The binder covers a helical surface of Cmr5, a CRISPR type III-B/RAMP module-associated protein from Bacillota. Hydrophobic side chains lie in the middle of this surface, with polar and charged ones around them. The binder is a 65-residue miniprotein that meets it with two helices.

Target sequence: MSAETALPSLDFLAAECSQKISAAIDPTDGNKKAQDMENLITKALGVLQEQGVYALFLFLLSRCGSGDEGENDEKRAAAVLVSELLVMLGKEPLGALQIGYLDKLDSASVSKQKTKILSHVADHIVRKNDTLFLVRDLFEQALIYARYTAKASKKGR

Starting binder: QSLAERALEAFPRIAPYLYPYYAGKVEAEDSEEEKEKLIKDFEEDIKDMRELVEEVAEVEAAEAQ

The predicted pose of the binder on its target:
């Protein structure tokens, strides 16, 4: 029996998000970028688990760089995390929840939109408990997957 | 509750988590050079968050006009 095309599961969305986060790791730069991403995700997971979604974005946005050369790779990783987590919220089946960020967003534009992003999180994500708990679980799963990928990318090239 | 007030409430809660994270890594590290780098990274994390909280308050005050 062939399966009909179905909307993606939340686990699929988390896995897809983690793959996009991992794609920002450049293996030609050796283990440093993977280590920087793993370190950042470890801190971010702790903040998310202990303090919640708003605190997560406050922390990550404070760490975002503009993508300038010479910036710490962890700062570039923070912008990737922000953009990919928010882009995930705009995908089906989450569209009905109206939690997706409305402006164009990629890692290069995060630093120009920090206050707007925080307002979006406050107004559309953390306002209602059902939405907050769903998003908290989704982000946690995506970050766990991404941390394992960053850790694994340090082995053999 | 305003965006600036929410950011001000969240900031003190994040710092206590970050201190044990960095303290544990410093304790496990043998190299004095690496310990100093970890302390600098912690200080940078705190500075960056303080600056963002201030930026949010400035933007919100400007928008209240």
């Amino acid at each position: 029996m062939s399966a009909e095309t179905a909307l993606p599961s939340l686990d699929f969305l988390a896995a897809e998000c983690s793959q996009k986060i991992s794609a920002a790791i450049d293996p030609t730069d050796g283990n440093k970028k993977a280590q920087d991403m793993e370190n950042l995700i470890t801190k971010a997971l702790g903040v998310l688990q202990e303090q919640g979604v708003y605190a997560l974005f406050l922390f990550l946005l404070s760490r975002c760089g503009s993508g300038d050369e010479g910036e710490n790779d962890e700062k570039r990783a923070a912008a990737v995390l922000v953009s990919e987590l928010l882009v995930m919220l705009g995908k089906e089946p989450l569209g009905a929840l109206q939690i997706g960020y409305l402006d164009k967003l990629d890692s290069a534009s995060v630093s120009k939109q920090k206050t707007k992003i925080l307002s979006h999180v406050a107004d559309h994500i953390v306002r209602k408990n059902d939405t907050l708990f769903l998003v908290r679980d989704l982000f946690e799963q995506a970050l766990i997957y991404a941390r394992y990928t960053a850790k694994a990318s340090k082995k053999g090239r | 509750q305003s965006l600036a007030e929410r950011a001000l409430e969240a900031f003190p809660r994040i710092a206590p988590y970050l201190y044990p994270y960095y303290a544990g890594k410093v304790e496990a590290e043998d190299s004095e050079e690496e310990k100093e780098k970890l302390i600098k990274d912690f200080e940078e994390d705190i500075k960056d968050m303080r600056e963002l909280v201030e930026e949010v308050a400035e933007v919100e005050a400007a928008e209240a006009q």

Every binding outcome here comes from scoring the interface of a predicted structure, so neither structures nor outcomes are measured. Each mutant is compared with the parent sequence, the best design up to that point.

## Mutant 1: L3W, A7Q

On this prediction, L3W with A7Q would make binding weaker. In the parent sequence, helix 1 rests L3 against the target's Y54, L118 and S119, while A7 grazes its Y54 and L58. Both replacements are bulkier and might crowd this patch, but the mutant cannot be placed reliably on the target, so the cause is uncertain. Neither edit is kept.

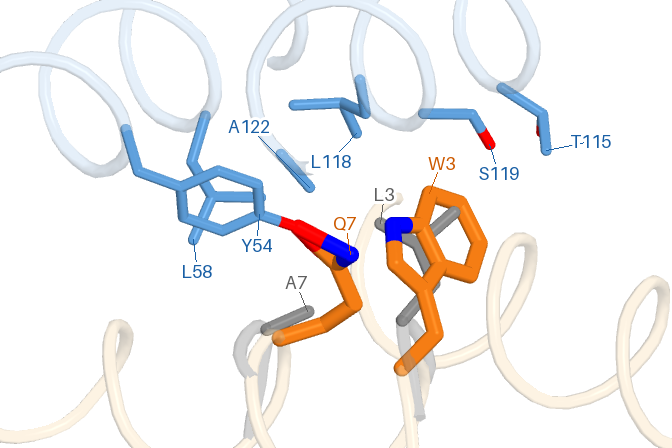
L3W and A7Q near the target's Y54, L58, L118 and S119, with old side chains gray, new ones orange and target residues blue. The close-ups each come from a single predicted structure, whose polar contacts are dashed; the discussion ignores those that don't recur across predictions.

## Mutant 2: A7V, Y21Q, M49S

Relative to the parent sequence, A7V with Y21Q and M49S is predicted to bind worse. The edits enlarge position 7, remove the ring lying against the target's T42 and K43, and shorten the helix 2 side chain that reaches its S62. Lost nonpolar contact could be responsible, though there is no trustworthy model of the complex to check. The parent sequence stays.

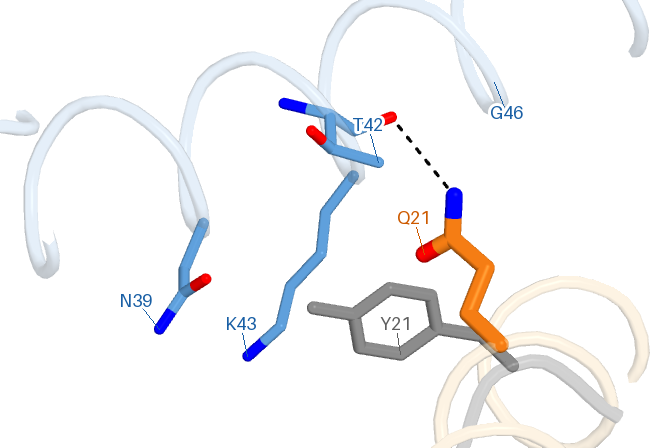
Y21Q beside the target's N39, T42, K43 and G46.

## Mutant 3: D45E, L52H

When you put D45E and L52H into the binder, predicted affinity roughly holds. Glutamate keeps the aspartate's salt bridges to the target's K43 and R63, though it lies near the like-charged E74. Histidine retains the leucine's contacts with the target's L58, L61 and S62, giving up K114 but hydrogen bonding to the L58 backbone. These and small shifts elsewhere appear to balance, and neither edit is adopted.

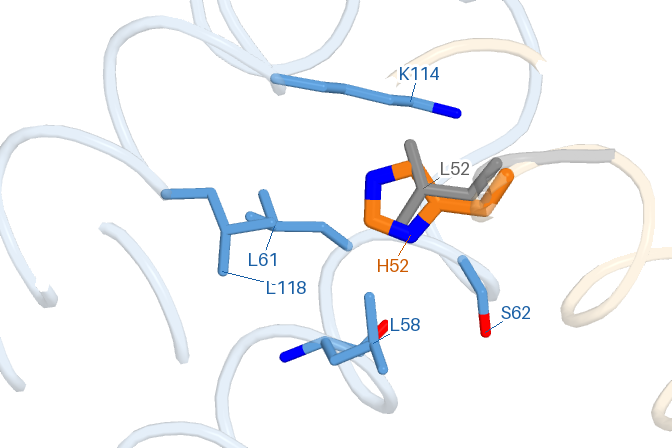
L52H among the target's L58, L61, S62, K114 and L118.

## Mutant 4: L3Y, Y22W, M49Y

The combination of L3Y, Y22W and M49Y would make predicted binding much weaker. All three positions already touch the target, and all grow. Y22W also removes the tyrosine that hydrogen bonds to the target's K43. Crowding is plausible, but the binder's placement is too uncertain to blame any one edit, and all are dropped.

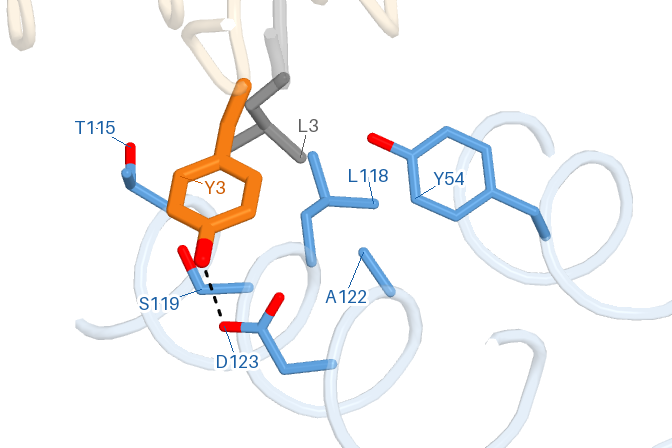
L3Y near the target's Y54, L118, S119 and D123.

## Mutant 5: A7Y, Y22S, L52I

The mutant carrying A7Y, Y22S and L52I is expected to bind worse than the parent sequence. A ring replaces the small A7, serine is probably too short to copy Y22's bond to the target's K43, and isoleucine moves the branch of the side chain lying against its L58 and L61. No dependable complex emerges to separate these effects. The edits are discarded.

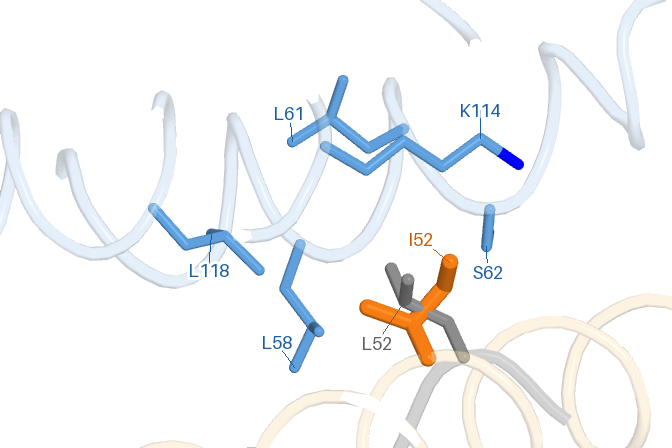
L52I with the target's L58, L61, S62, K114 and L118.

## Mutant 6: I14F, Y21T

With I14F and Y21T in the binder, predicted affinity falls. I14 normally sits among the target's hydrophobic V47, A55, L58 and F59. Phenylalanine matches that chemistry but may be too large, while threonine offers the target's T42 and K43 less surface than tyrosine. The modelled arrangement is too doubtful to confirm either idea, and the parent sequence is retained.

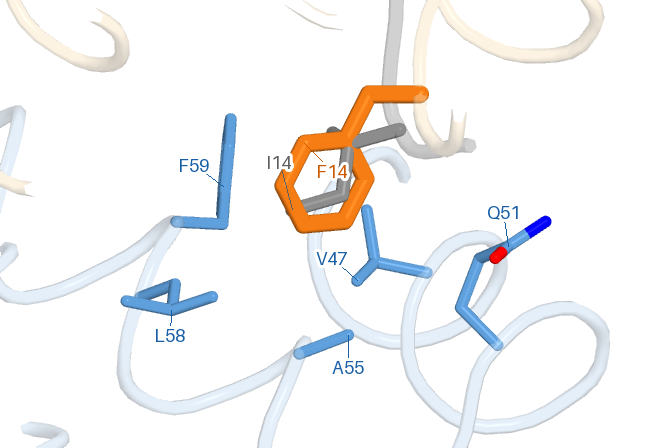
I14F facing the target's V47, A55, L58 and F59.

## Mutant 7: R13N, E55T

On this prediction, R13N and E55T would leave binding about the same. Asparagine touches the target's Q51 as arginine did, and threonine loses only a marginal contact with its T115. The binder's I14 and Y17 also slip away from the target's F59 and K43, respectively. Neither original charge seems essential here, but the edits are not carried forward.

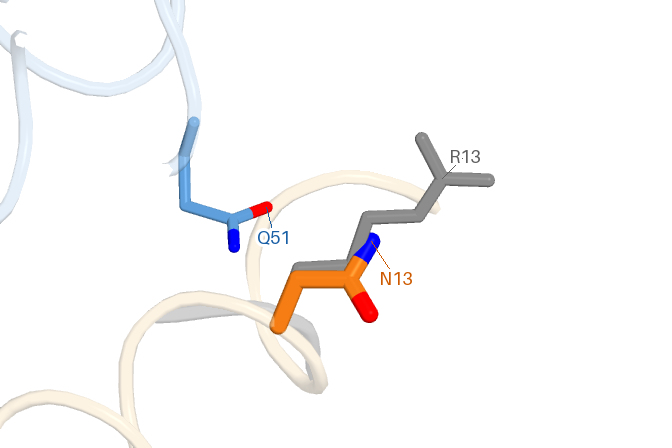
R13N next to the target's Q51.

## Mutant 8: L3H, R13G

Relative to the parent sequence, L3H with R13G is predicted to bind far better. Histidine gives up the leucine's contacts with the target's Y54 and L118 and instead hydrogen bonds to S119 and D123, suggesting that this spot suits a compact polar ring. Glycine only brushes the target's Q51.

Elsewhere, the binder's A7, L52 and E55 settle against the target's Y54, L118 and T115, respectively, while I14 leaves F59. The new bonds and the trimmed side chain may both help, and their shares cannot be separated. This becomes the parent sequence.

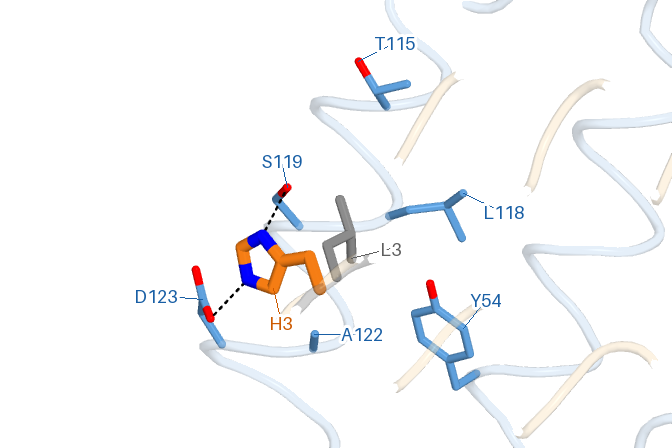
L3H near the target's Y54, L118, S119 and D123.

## Mutant 9: F11V, Y21L

When you introduce F11V and Y21L, computed affinity falls. Valine skims the target's L58 as phenylalanine did, and leucine keeps the tyrosine's contacts with T42 and K43. The losses lie elsewhere: the binder's R6 leaves the target's A122, and I14 leaves L58. Smaller side chains may support helix 1 less well, although the edited residues' own contacts do not explain the drop. Both edits are rejected.

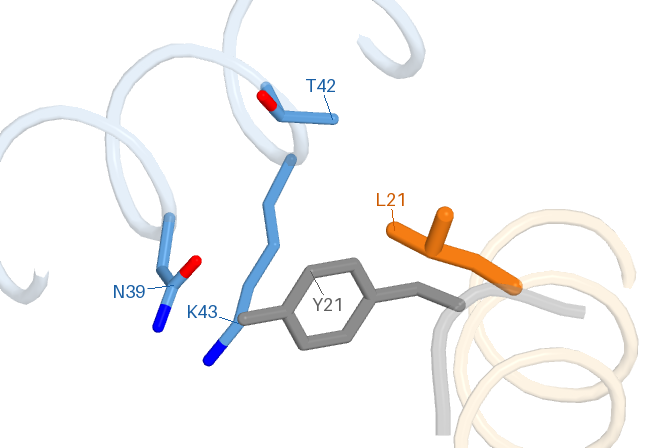
Y21L beside the target's N39, T42 and K43.

## Mutant 10: H3Y, I14A

H3Y together with I14A would make modelled binding weaker. Tyrosine still hydrogen bonds to the target's D123 but loses the histidine's bond to S119. Alanine keeps none of the isoleucine's steady contacts with the target's V47, A55 and L58. Either loss could matter, and the parent sequence is unchanged.

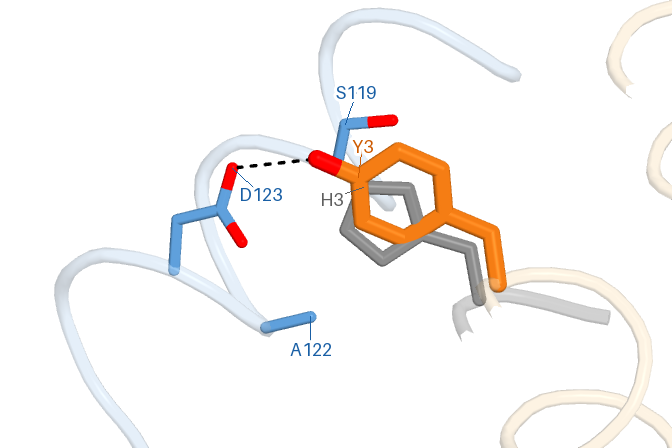
H3Y with the target's S119, A122 and D123.

## Mutant 11: R6M, I14A, D45E

Compared with the parent sequence, R6M with I14A and D45E is predicted to bind better. Methionine keeps the arginine's contacts with the target's Y54 and A122 and adds V126, a patch that plausibly suits an uncharged chain. A14 touches only the target's V47, and E45 preserves the salt bridges to K43 and R63. The binder's A10 gains the target's A55, and the Q1 backbone hydrogen bonds to R127.

I14A also appears in mutant 10, so a small residue here is evidently tolerable in the right company, though not necessarily helpful. All three edits enter the parent sequence.

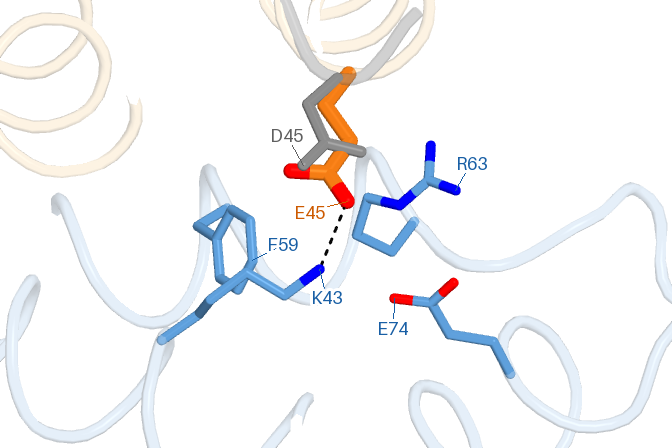
D45E near the target's K43, F59, R63 and E74.

## Mutant 12: A10D, A14V, L52F

When you put A10D, A14V and L52F into the binder, predicted affinity falls sharply. Aspartate stays against the target's Y54 and A55 and hydrogen bonds to the A55 backbone. Valine adds the target's A55 and F59, and phenylalanine keeps the leucine's partners, though the binder's D48 leaves the target's S62. These contacts alone do not account for so large a drop. One possible cost is burying a charge in a largely nonpolar patch. None of the edits is kept.

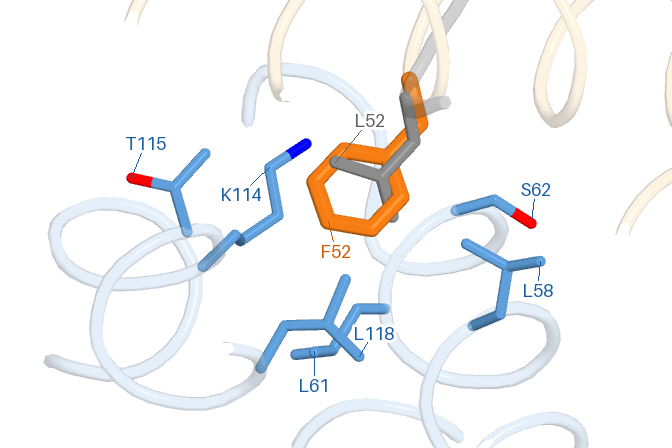
L52F among the target's L58, L61, S62, K114 and L118.

## Mutant 13: A10V, Y17W

On this prediction, A10V and Y17W would weaken binding. Valine touches the same target residues as alanine, Y54 and A55. Tryptophan keeps the tyrosine's contact with the target's G46 but trades K43 for V47 and E50. Extra bulk at either position may keep helix 1 from seating well. The parent sequence stands.

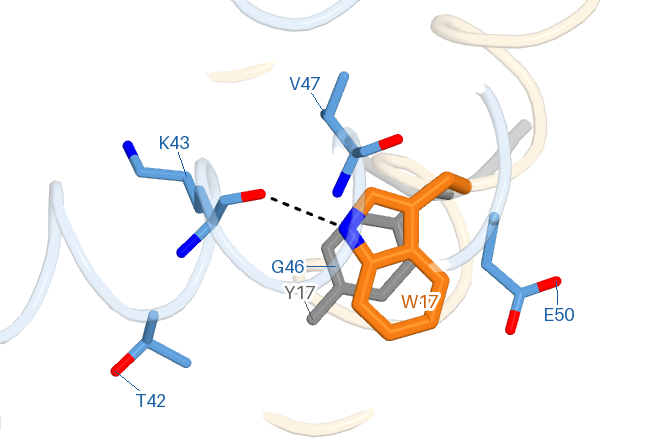
Y17W near the target's K43, G46, V47 and E50.

## Mutant 14: M6R, Y17F, E45D

Relative to the parent sequence, M6R with Y17F and E45D is expected to bind worse. Arginine keeps the methionine's contacts but brings positive charge near the target's R127, whose bond to the binder's Q1 backbone disappears. F17 retains the target's K43 and G46 and adds V47, while D45 makes the same salt bridges as E45. Repulsion at position 6 is a reasonable suspect, though it is not tested alone. The edits are set aside.

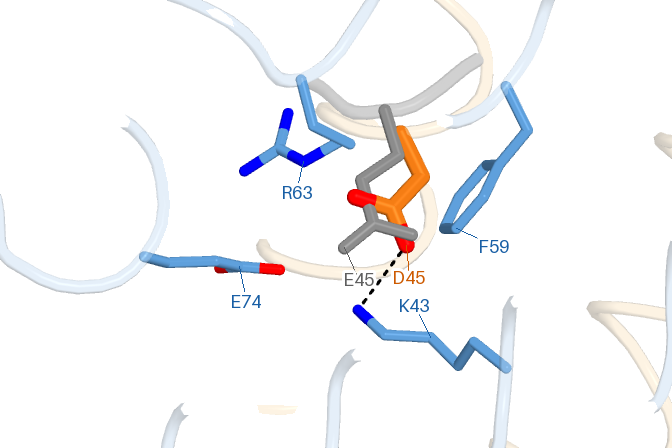
E45D near the target's K43, F59, R63 and E74.

## Mutant 15: Y17H, Y21L, E55D

With Y17H, Y21L and E55D in place, predicted affinity drops. Histidine keeps the target's G46 and exchanges K43 for V47, without forming a hydrogen bond. L21 holds the target's K43 but loses T42, and the shorter D55 scarcely reaches T115. Thinner contact along both helices may explain the result, and the parent sequence is kept.

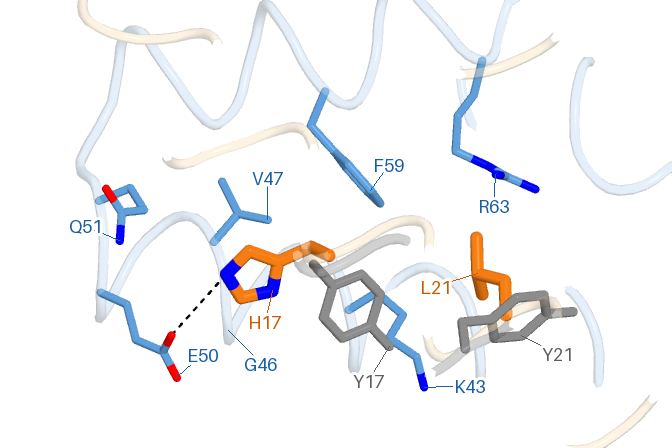
Y17H and Y21L near the target's K43, G46, V47 and E50, with the old binder laid onto the new pose.

## Mutant 16: P16R, Y17T, S31D

On this prediction, P16R, Y17T and S31D would make binding stronger. Threonine gives up the tyrosine's contact with the target's K43 but lies against G46, V47 and E50 and hydrogen bonds to E50 and Q51. A short side chain with a hydroxyl seems to suit this polar edge, although the binder's A14 loses the target's V47.

R16 just grazes the target's Q51, and replacing proline may also steady helix 1. D31, in a loop, has no lasting target contact, like the serine before it. The credit cannot be divided, and all three edits are kept.

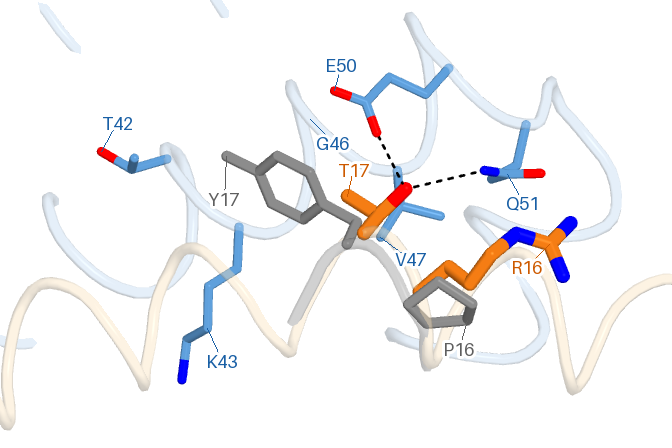
Y17T and P16R near the target's G46, V47, E50 and Q51.

## The resulting design

Mutant 16 is the best design overall. It carries L3H, R6M, R13G, I14A, P16R, Y17T, S31D and D45E, has a confidently modelled interface, and is predicted to bind far better than the starting binder.

Final sequence: QSHAEMALEAFPGAARTLYPYYAGKVEAEDDEEEKEKLIKDFEEEIKDMRELVEEVAEVEAAEAQ

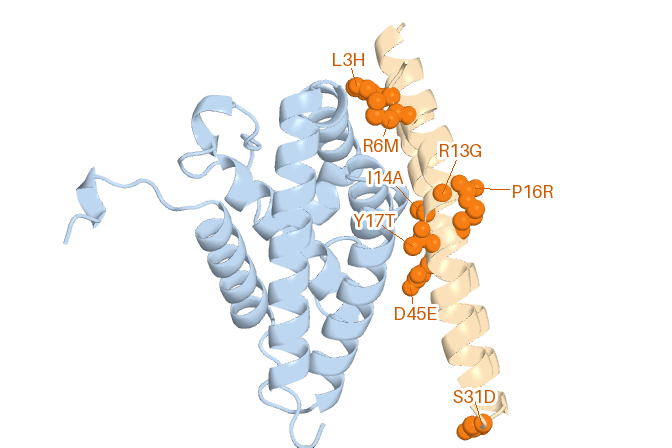
The whole final complex, with the target pale blue, the binder pale orange and side chains that differ from the start as orange spheres.

## What the target wants

Every mutant combines edits, so preferences at single positions are inferences. Along helix 1, the predictions favor hydrogen bonding side chains at the polar edges: histidine at position 3 for the target's S119 and D123, and threonine at 17 for its E50 and Q51. Between them, they favor uncharged methionine at 6 and alanine at 7 and 10 against the target's Y54, with room for small residues at 13 and 14. The binder's L18, Y21 and Y22 gather around the target's K43, and every mutant replacing either tyrosine fares worse.

On helix 2, the predictions favor acidic residues at 45 and 48 for the target's K43 and R63, with either aspartate or glutamate bridging from 45. The binder's M49 covers the target's F59 and S62, and L52 covers L58, L61 and L118, though histidine at 52 appears tolerable. E55 and V59 extend the binder's reach to the target's T115.

The predictions argue against tyrosine or tryptophan at position 3, anything larger than alanine at 7 or 10, and positive charge near the target's R127. Overall, they favor compact side chains with well-placed polar groups over added bulk.